# Fitting a minibinder to an archaeal PadR regulator

A tryptophan sits in a loop of the target, beside a phenylalanine, offering a broad ring for packing and an NH for hydrogen bonding. The target is a PadR family transcriptional regulator from a Thermoprotei archaeon, possibly just one domain of it. The binder has 66 residues in three helices.

Target: MIPYFLLRRRGGLKMVVLSLLYRKPMSGIDIINSIETMSMGFWRPSPGSIYPILKTLTKENMIKMSKGNGKKIYELTEKGRKVLKEEGFIPIFKFGIGVHTFDQVIDELESYIYYIEDYIGEKGMLPKEYRDRLRKCAYKILEILGERK

Starting binder: QTLREKTRELMKRVREKVKEEAEEHGHHHHEHEVLDEAMGEVLYAMPKAEKFGDTEDFLEIAREFQ

The predicted pose of the binder on its target:
């Protein structure tokens, strides 16, 4: 019954969860959805894997749970932040999952733009609500670059 | 090979390895939990390997699932 794989690992999924919570407080469902997005849709972890990790981290005082807007929200404690920064792996502020390098942010943005282009090529026009949202994003980008107000 | 293609290939190999190990032991036990832990290792290791240009951690994980 002992998964032999775990005998040679140092809790990568636990580190993923901590790294996500370093960015902002999240619900368990937010964590699962974020992992699915970060894995580019190839993997959605089960609640049976994630919630025991949250329970363990809470018991270890690495995270705490509170209720926000009627749902359970988890966030790092000060101990959790210190432990994450002191681990022997790549610091999340350099390479962290959920805290991308600027190159990774731009690459990912470009990839989504190509996806939208392909979608339009296959499906025709983008639905109006998505066109409006995309247009708003474009204006915001130009505003950030100092080219529009 | 892009990061997306590397991720897909490794996760495919991880699924295959977990299935293979479950079959070798004659029944499925905590296969889903083993899969999620393995996937977590891949996801956590990928940015480090790509960022450093050093793929040794990445290749080590891939070798375990071949």
């Amino acid at each position: 019954m002992i998964p032999y794989f775990l005998l040679r690992r140092r809790g990568g999924l636990k580190m993923v969860v901590l790294s996500l919570l370093y960015r902002k407080p999240m619900s368990g469902i937010d964590i699962i959805n974020s992992i699915e997005t970060m894995s580019m849709g190839f993997w959605r972890p089960s609640p049976g894997s994630i919630y025991p990790i949250l329970k363990t981290l809470t018991k270890e005082n690495m995270i705490k749970m509170s209720k926000g807007n009627g749902k359970k929200i988890y966030e790092l404690t000060e101990k959790g932040r210190k432990v994450l920064k002191e681990e022997g792996f790549i610091p999340i502020f350099k390479f962290g999952i959920g805290v991308h390098t600027f190159d990774q942010v731009i690459d990912e943005l470009e990839s989504y733009i190509y996806y939208i282009e392909d979608y339009i090529g296959e499906k025709g026009m983008l639905p109006k609500e998505y066109r409006d949202r995309l247009r708003k994003c474009a204006y915001k980008i130009l505003e950030i670059l100092g080219e529009r107000k | 090979q892009t990061l997306r293609e590397k991720t897909r290939e490794l996760m495919k190999r991880v699924r295959e390895k977990v299935k293979e190990e479950a079959e070798e032991h004659g029944h499925h036990h905590h296969e889903h939990e083993v899969l999620d832990e393995a996937m977590g290792e891949v996801l956590y290791a990928m940015p480090k390997a790509e960022k450093f240009g050093d793929t040794e951690d990445f290749l080590e994980i891939a070798r375990e699932f071949q």

All structures and binding changes here are computed by a model, and none is measured. Each mutant carries several swaps in the binder and is compared with the current lead, initially the starting design.

## Mutant 1

Hypothetically, would R8L/G40Y/F65R make this binder worse at binding the target or better?

Prediction: Worse, with no reliable placement. Binder Arg8 and Phe65 normally rest on target Phe42 and Phe5, respectively. Binder Gly40 lies just off target Gly12, Leu13, Val16 and Trp43, where a tyrosine may not fit.

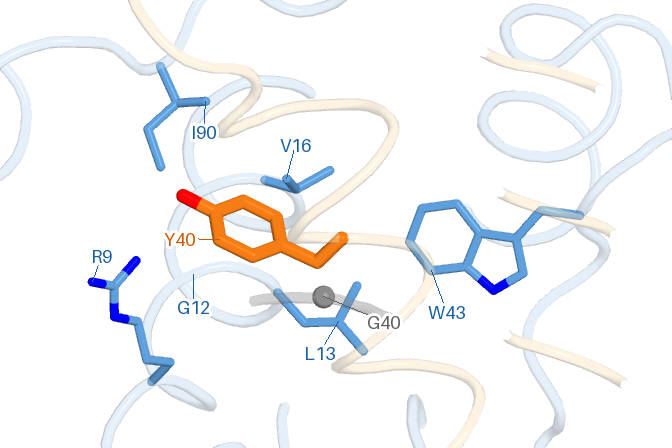
G40Y near target Gly12, Leu13, Val16 and Trp43, with the old residue gray, the new orange and the target blue. Dashes in these pictures mark polar contacts in a single prediction; the text follows the consensus of the predictions, so the two can differ.

## Mutant 2

Gain, loss or no change from T7I/R8K/E41H?

Prediction: Essentially no change. Binder Ile7 finds target Ile97, and Lys8 keeps target Phe42. His41 still leans on target Arg9 but lacks the glutamate's hydrogen bonds to the Gly11 and Gly12 backbone. The binder shifts, drawing its Tyr44 off target Gly12 and Val16. Gains and losses may cancel.

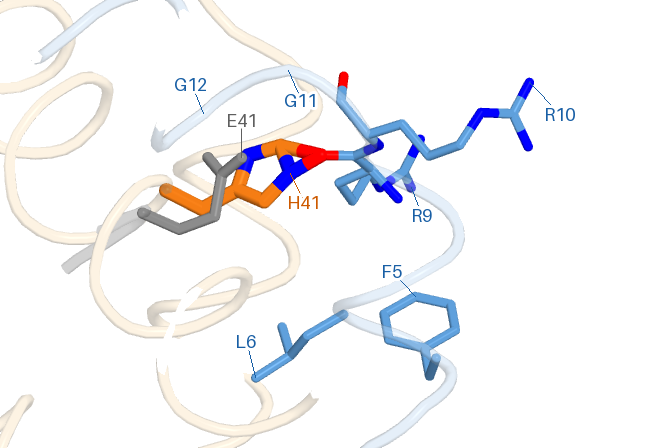
E41H beside target Arg9, Arg10, Gly11 and Gly12.

## Mutant 3

Is the interaction with the target likely to be reinforced by A38L/Y44L/F65L?

Prediction: No, likely undermined, and the docking becomes uncertain. Binder Ala38 has no lasting contact, but Tyr44 covers target Gly12, Met15, Val16 and Phe89, and Phe65 meets target Phe5. Leucines may be too small to replace those rings.

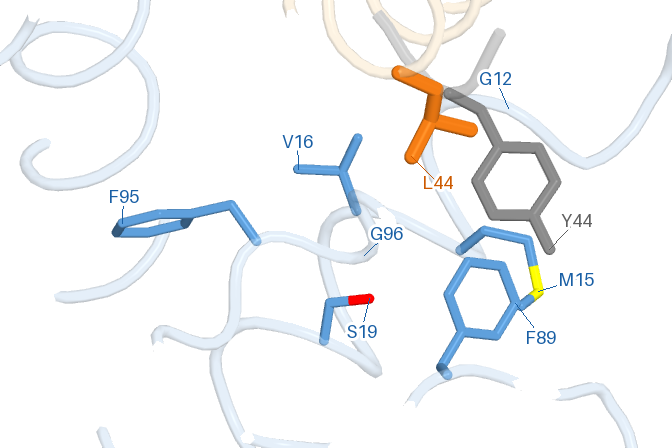
Y44L among target Gly12, Met15, Val16 and Phe89.

## Mutant 4

Should H29T/E33T/E41L go into the affinity-maturation round?

Prediction: No; it seems to undermine binding, leaving no dependable complex. Binder His29 and Glu33 make little or no contact. The likelier cause is on helix 2 at position 41, where greasy leucine replaces a carboxylate bonded to the target's Gly11 and Gly12 backbone.

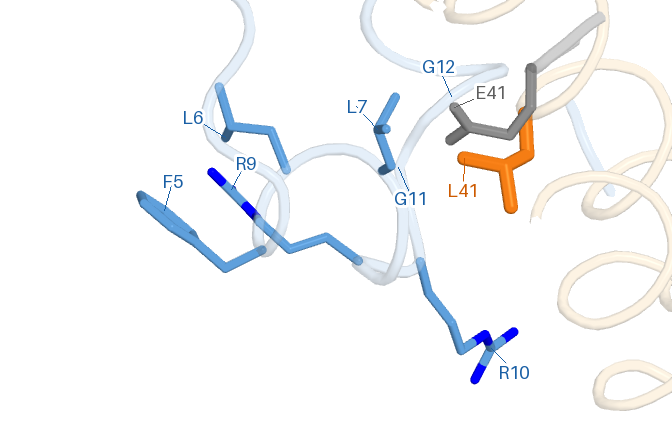
E41L beside target Arg9, Gly11 and Gly12.

## Mutant 5

Would D36Y/E37Y/K51Y be expected to weaken or strengthen binding?

Prediction: Weaken it; the model cannot settle on an arrangement. Binder Asp36 hydrogen-bonds to target Trp43, Ser46 and Ser49 and packs against Pro45, a compact network that tyrosine probably cannot reproduce. Binder Glu37 only grazes target Leu13, and Lys51 has no regular partner.

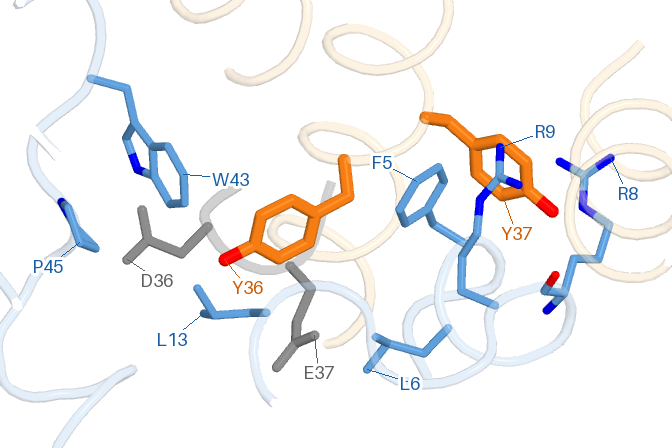
D36Y/E37Y laid onto the earlier design's pose, near target Leu13, Trp43 and Pro45.

## Mutant 6

Does R8K/E21I/K48E bring a gain, a loss or no change?

Prediction: A loss, with the binder's position in doubt. Mutant 2 tolerates Lys8, so suspicion falls on the other swaps. Yet binder Glu21 holds no stable contact and Lys48 only brushes target Phe89, so the contacts leave this unexplained.

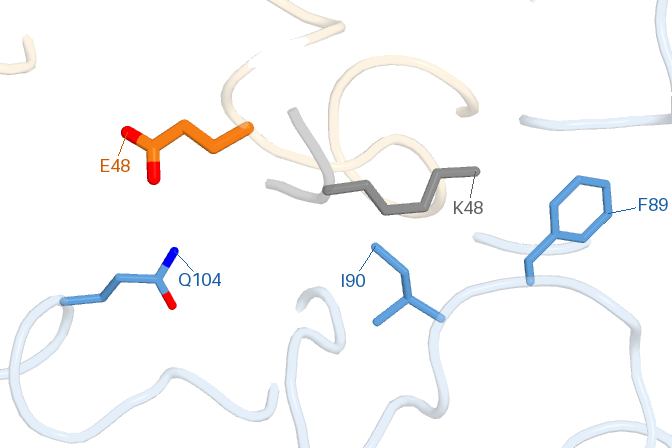
K48E overlaid on the earlier design's pose, near target Phe89, Ile90 and Gln104.

## Mutant 7

Is R8F/M11S/E21Y likely to reinforce the interaction?

Prediction: No, likely to undermine it; no convincing complex emerges. All three swaps lie on helix 1, where binder Arg8 and Met11 share target Phe42 and Met11 also meets target Ser39. A small, polar serine may leave a gap, though the two added rings could also matter.

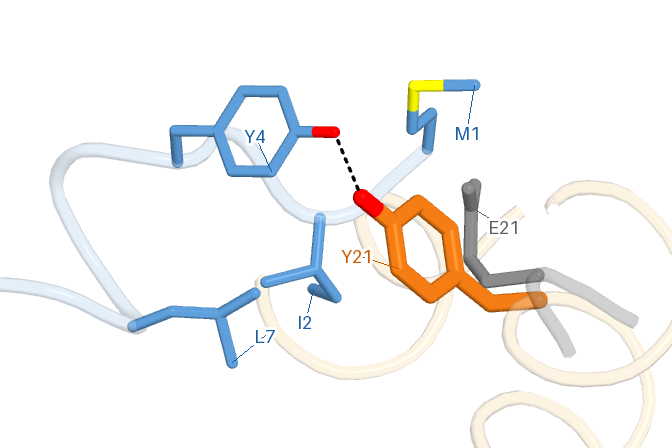
E21Y near target Met1, Ile2, Tyr4 and Leu7.

## Mutant 8

Does V34H/D36H/K51R belong in the affinity-maturation round?

Prediction: No; binding seems to suffer, and the fit is unresolved. The mutant replaces binder Val34, which rests on target Pro3, and again removes Asp36. Histidine can hydrogen-bond, but probably lacks the shape and charge to engage target Trp43, Ser46 and Ser49 together.

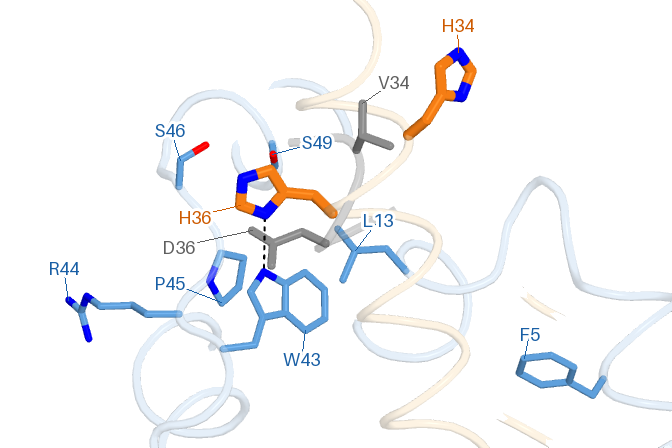
D36H/V34H near target Trp43, Pro45, Ser46 and Ser49.

## Mutant 9

Hypothetically, would R8L/M39L/K51N make binding worse or better?

Prediction: Neither better nor worse. Binder Leu8 moves from target Phe42 to Ser39 and Met40, Leu39 keeps the methionine's contact with target Trp43, and Asn51 finds no partner. As the binder shifts, its Arg4 gains target Phe95 while its Tyr44 loses target Val16 and Phe89, apparently an even trade.

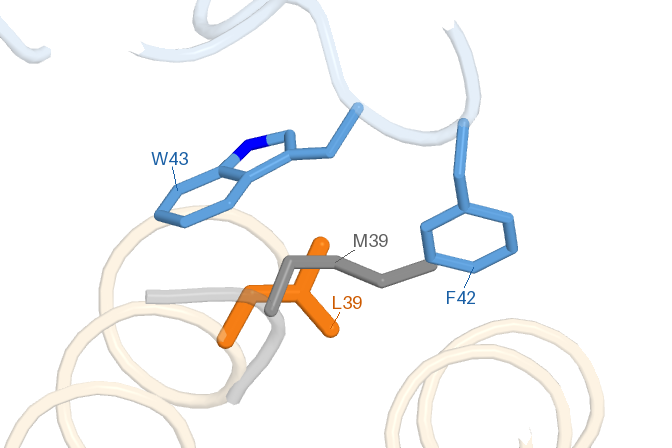
M39L beside target Phe42 and Trp43.

## Mutant 10

Gain, loss or no change from D36L/A38Y/K51L?

Prediction: Loss, without a trustworthy binding mode. Binder Ala38 and Lys51 have no consistent contacts to lose, whereas leucine cannot make Asp36's hydrogen bonds to target Trp43, Ser46 and Ser49. Three unlike replacements now point to a need for this aspartate, although each comes with other swaps.

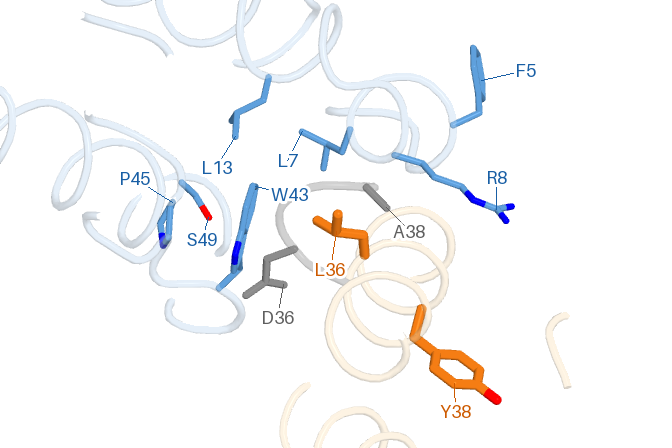
D36L/A38Y near target Trp43, Pro45 and Ser49.

## Mutant 11

Is the interaction likely to be reinforced by R4E/E37M/E41D?

Prediction: Yes, likely reinforced, and this becomes the current lead. Binder Glu4 stays on target Met40, Met37 now packs along target Arg9, and the shorter Asp41 keeps a backbone hydrogen bond to target Gly12. The binder repositions: its Val18 reaches target Phe5, and its Tyr44 leaves target Val16 but bonds to Glu87. Less positive charge may also help near the target's run of arginines, but no swap is tested alone.

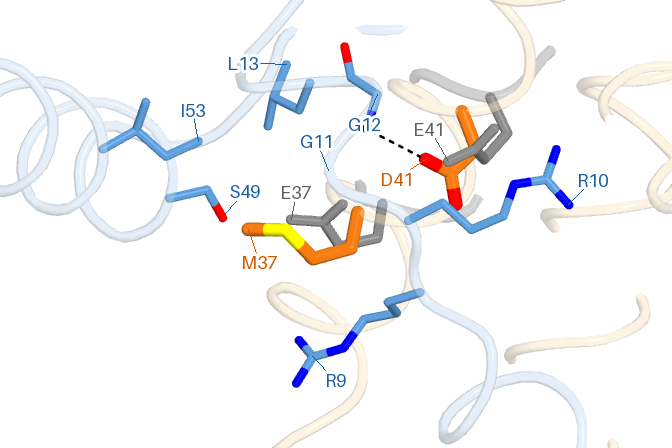
E41D/E37M beside target Arg9, Gly12 and Leu13.

## Mutant 12

Should M39L/K51N go forward for affinity maturation?

Prediction: No; it seems to undermine binding severely, and the model loses track of the complex. In the current lead, binder Met39 packs against target Trp43 and Lys51 skims target Ile90. Both swaps are tolerated in mutant 9, alongside R8L, so their effect appears to depend on the surrounding sequence and pose.

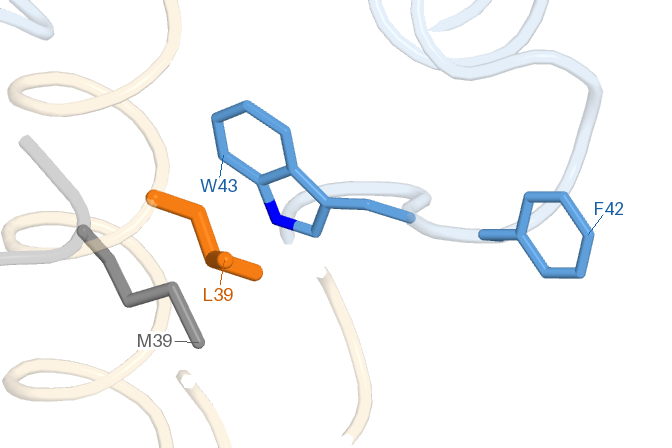
M39L next to target Phe42 and Trp43.

## Mutant 13

Would R15K/V18L/D57W be expected to worsen or improve binding?

Prediction: Worsen it greatly, with no credible docking. Binder Arg15 hydrogen-bonds to the backbone of target Phe42, and lysine may lack the reach or geometry. A leucine replacing Val18 might also crowd target Phe5. Binder Asp57, on helix 3, has no persistent contact.

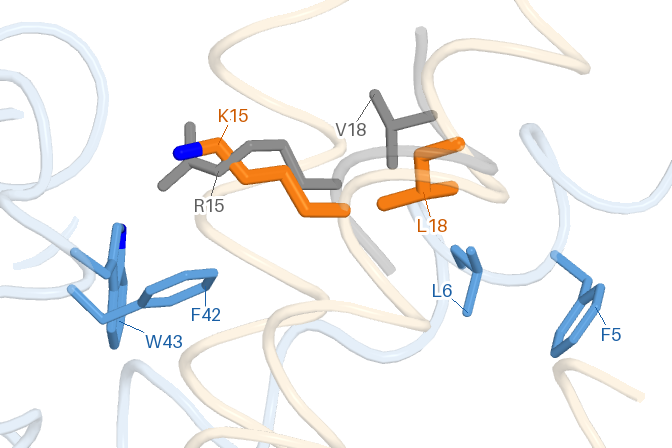
R15K/V18L near target Phe5, Phe42 and Trp43.

## Mutant 14

Is R8L/D41A/L43I a gain, a loss or no change?

Prediction: A loss. Binder Leu8 settles on target Phe42, and Ile43 keeps target Val16 and Trp43 while adding Ile92. However, Ala41 gives up the hydrogen bond to target Gly12, a plausible cause. The pose also moves, costing binder Met11, Val18 and Asp36 their packing on target Ser39, Phe5 and Trp43, respectively.

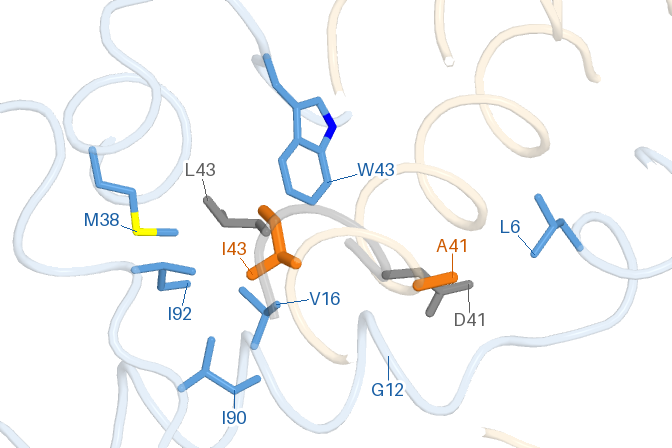
L43I/D41A among target Gly12, Val16, Trp43 and Ile92.

## Mutant 15

Is Y44W/P47I/T55M likely to strengthen the interaction?

Prediction: Yes, likely by a large margin, making this the current lead. In a shifted pose, binder Trp44 covers target Gly12, Met15 and Val16, giving up the tyrosine's contacts with Phe89 and Glu87. Binder Ile47 meets target Met38, whereas the proline touches Phe89. Met55 stays clear, and binder Val18 leaves target Phe5. The larger ring and branched chain probably fill this hydrophobic patch better, and removing proline may steady helix 2.

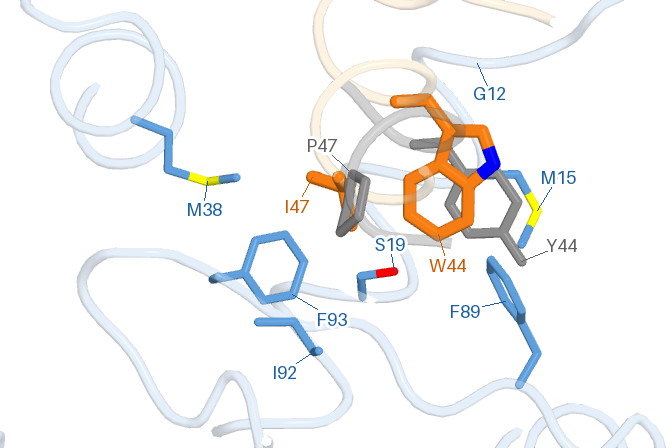
Y44W/P47I among target Gly12, Met15, Met38 and Phe89.

## Mutant 16

Should E4K/M11H/E60I enter the affinity-maturation round?

Prediction: No; it seems to weaken binding. Binder Ile60 cannot keep the glutamate's salt bridge to target Arg10, and neighboring Ile61 loses that arginine too. Lys4 loosens from target Met40, and His11 sits on target Phe42 instead of Ser39. The shifted binder gains contact between its Glu21 and target Pro3, but losing two acids probably costs more.

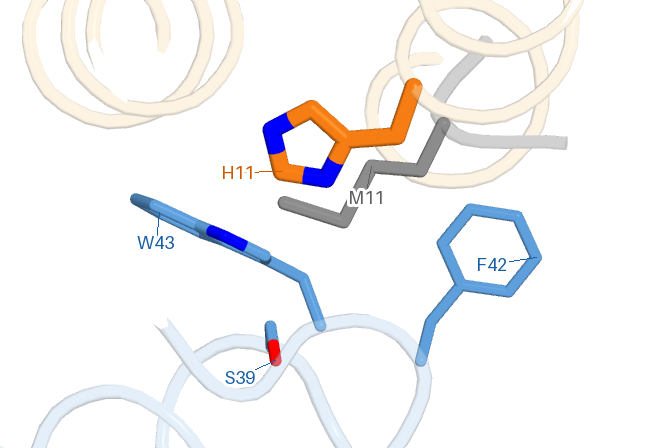
M11H beside target Ser39, Phe42 and Trp43.

## Mutant 17

Hypothetically, would V34A/K51N make this binder worse or better?

Prediction: Better, and it takes over as the current lead. Neither valine nor alanine at binder position 34 holds a contact in this pose. Lys51 only grazes target Val99 and His100, whereas Asn51 packs against target Gly98 and hydrogen-bonds to its backbone. That bond may explain the gain. The same swap accompanies no gain in mutants 9 and 12, so it may need the remodelled helix 2.

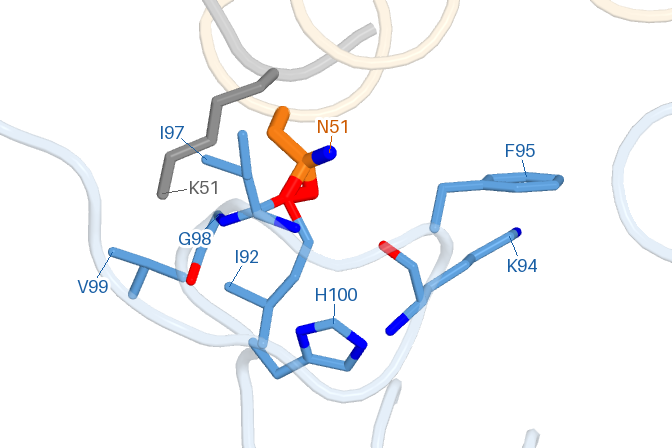
K51N near target Gly98, Val99 and His100.

## Mutant 18

Gain, loss or no change from R8L/E33T?

Prediction: No real change, so the current lead stands. Binder Leu8 keeps target Phe42 and adds Met40, while Thr33, like the glutamate, hardly reaches target Ser49. Binder Met11, Lys12 and Arg15 also close in on target Phe42, but extra packing there brings no evident benefit.

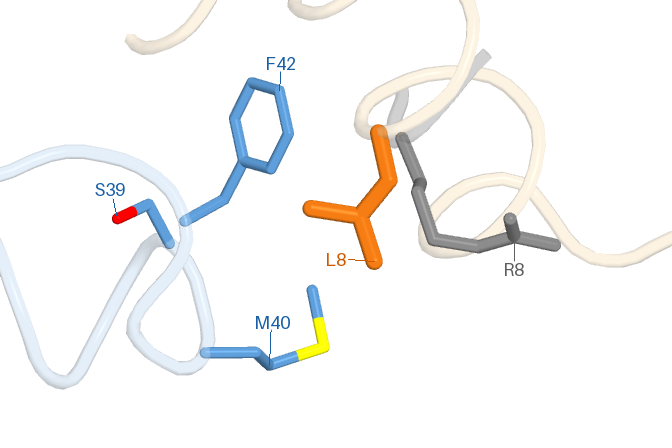
R8L beside target Ser39, Met40 and Phe42.

## Mutant 19

Is the interaction likely to be reinforced by M11L/F52N?

Prediction: No, likely undermined. Binder Leu11 keeps target Ser39 and adds Phe42, and Asn52 bonds to the backbone of target Gly88, which the phenylalanine scarcely touches. Other packing appears too, although binder Trp44 loses target Val16. With mostly gains on view, the contacts do not readily explain the decline.

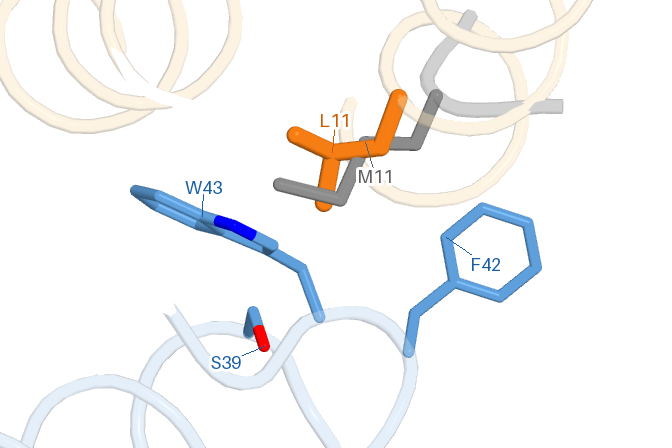
M11L next to target Ser39, Phe42 and Trp43.

## What this target wants

The best design is mutant 17, carrying R4E/V34A/E37M/E41D/Y44W/P47I/K51N/T55M. Its interface is modelled with confidence, and it is predicted to bind far better than the start.

Final binder: QTLEEKTRELMKRVREKVKEEAEEHGHHHHEHEALDMAMGDVLWAMIKAENFGDMEDFLEIAREFQ

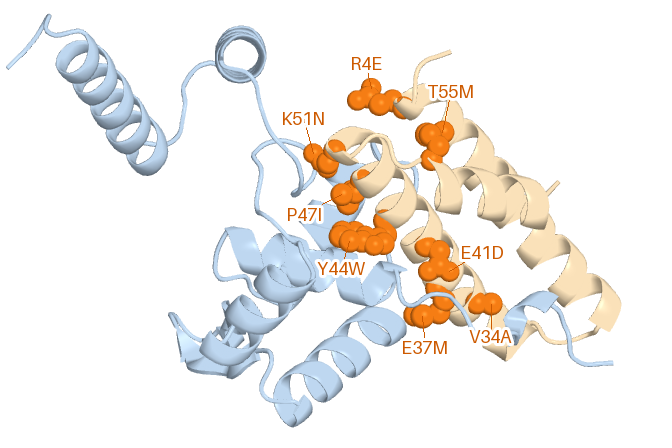
The final complex, with the target pale blue, the binder pale orange and changed side chains as orange spheres.

The predictions favor a hydrophobic face on helix 2, flanked by short polar side chains. Binder Met39 and Leu43 pack against target Trp43, a large ring at 44 spans target Gly12, Met15, Val16 and Phe89, and Ile47 meets target Met38 and Phe95. On one side, binder Asp36 bonds to target Trp43, Ser46 and Ser49, and Asp41 engages target Arg9 and the Arg10 and Gly12 backbone. On the other, binder Asn51 reaches target Gly98.

On helix 3, they favor Glu60 and Glu64 facing target Arg10, with Glu64 also pairing with Arg9. On helix 1, they favor Met11 against target Ser39 and Arg15 bonded to the target Phe42 backbone, while position 8 can accept arginine, lysine or leucine.

They disfavor replacing binder Asp36, placing bulk at 40, shrinking 44, or putting nonpolar residues at 41 or 60. Because the swaps come in groups, each preference remains an inference.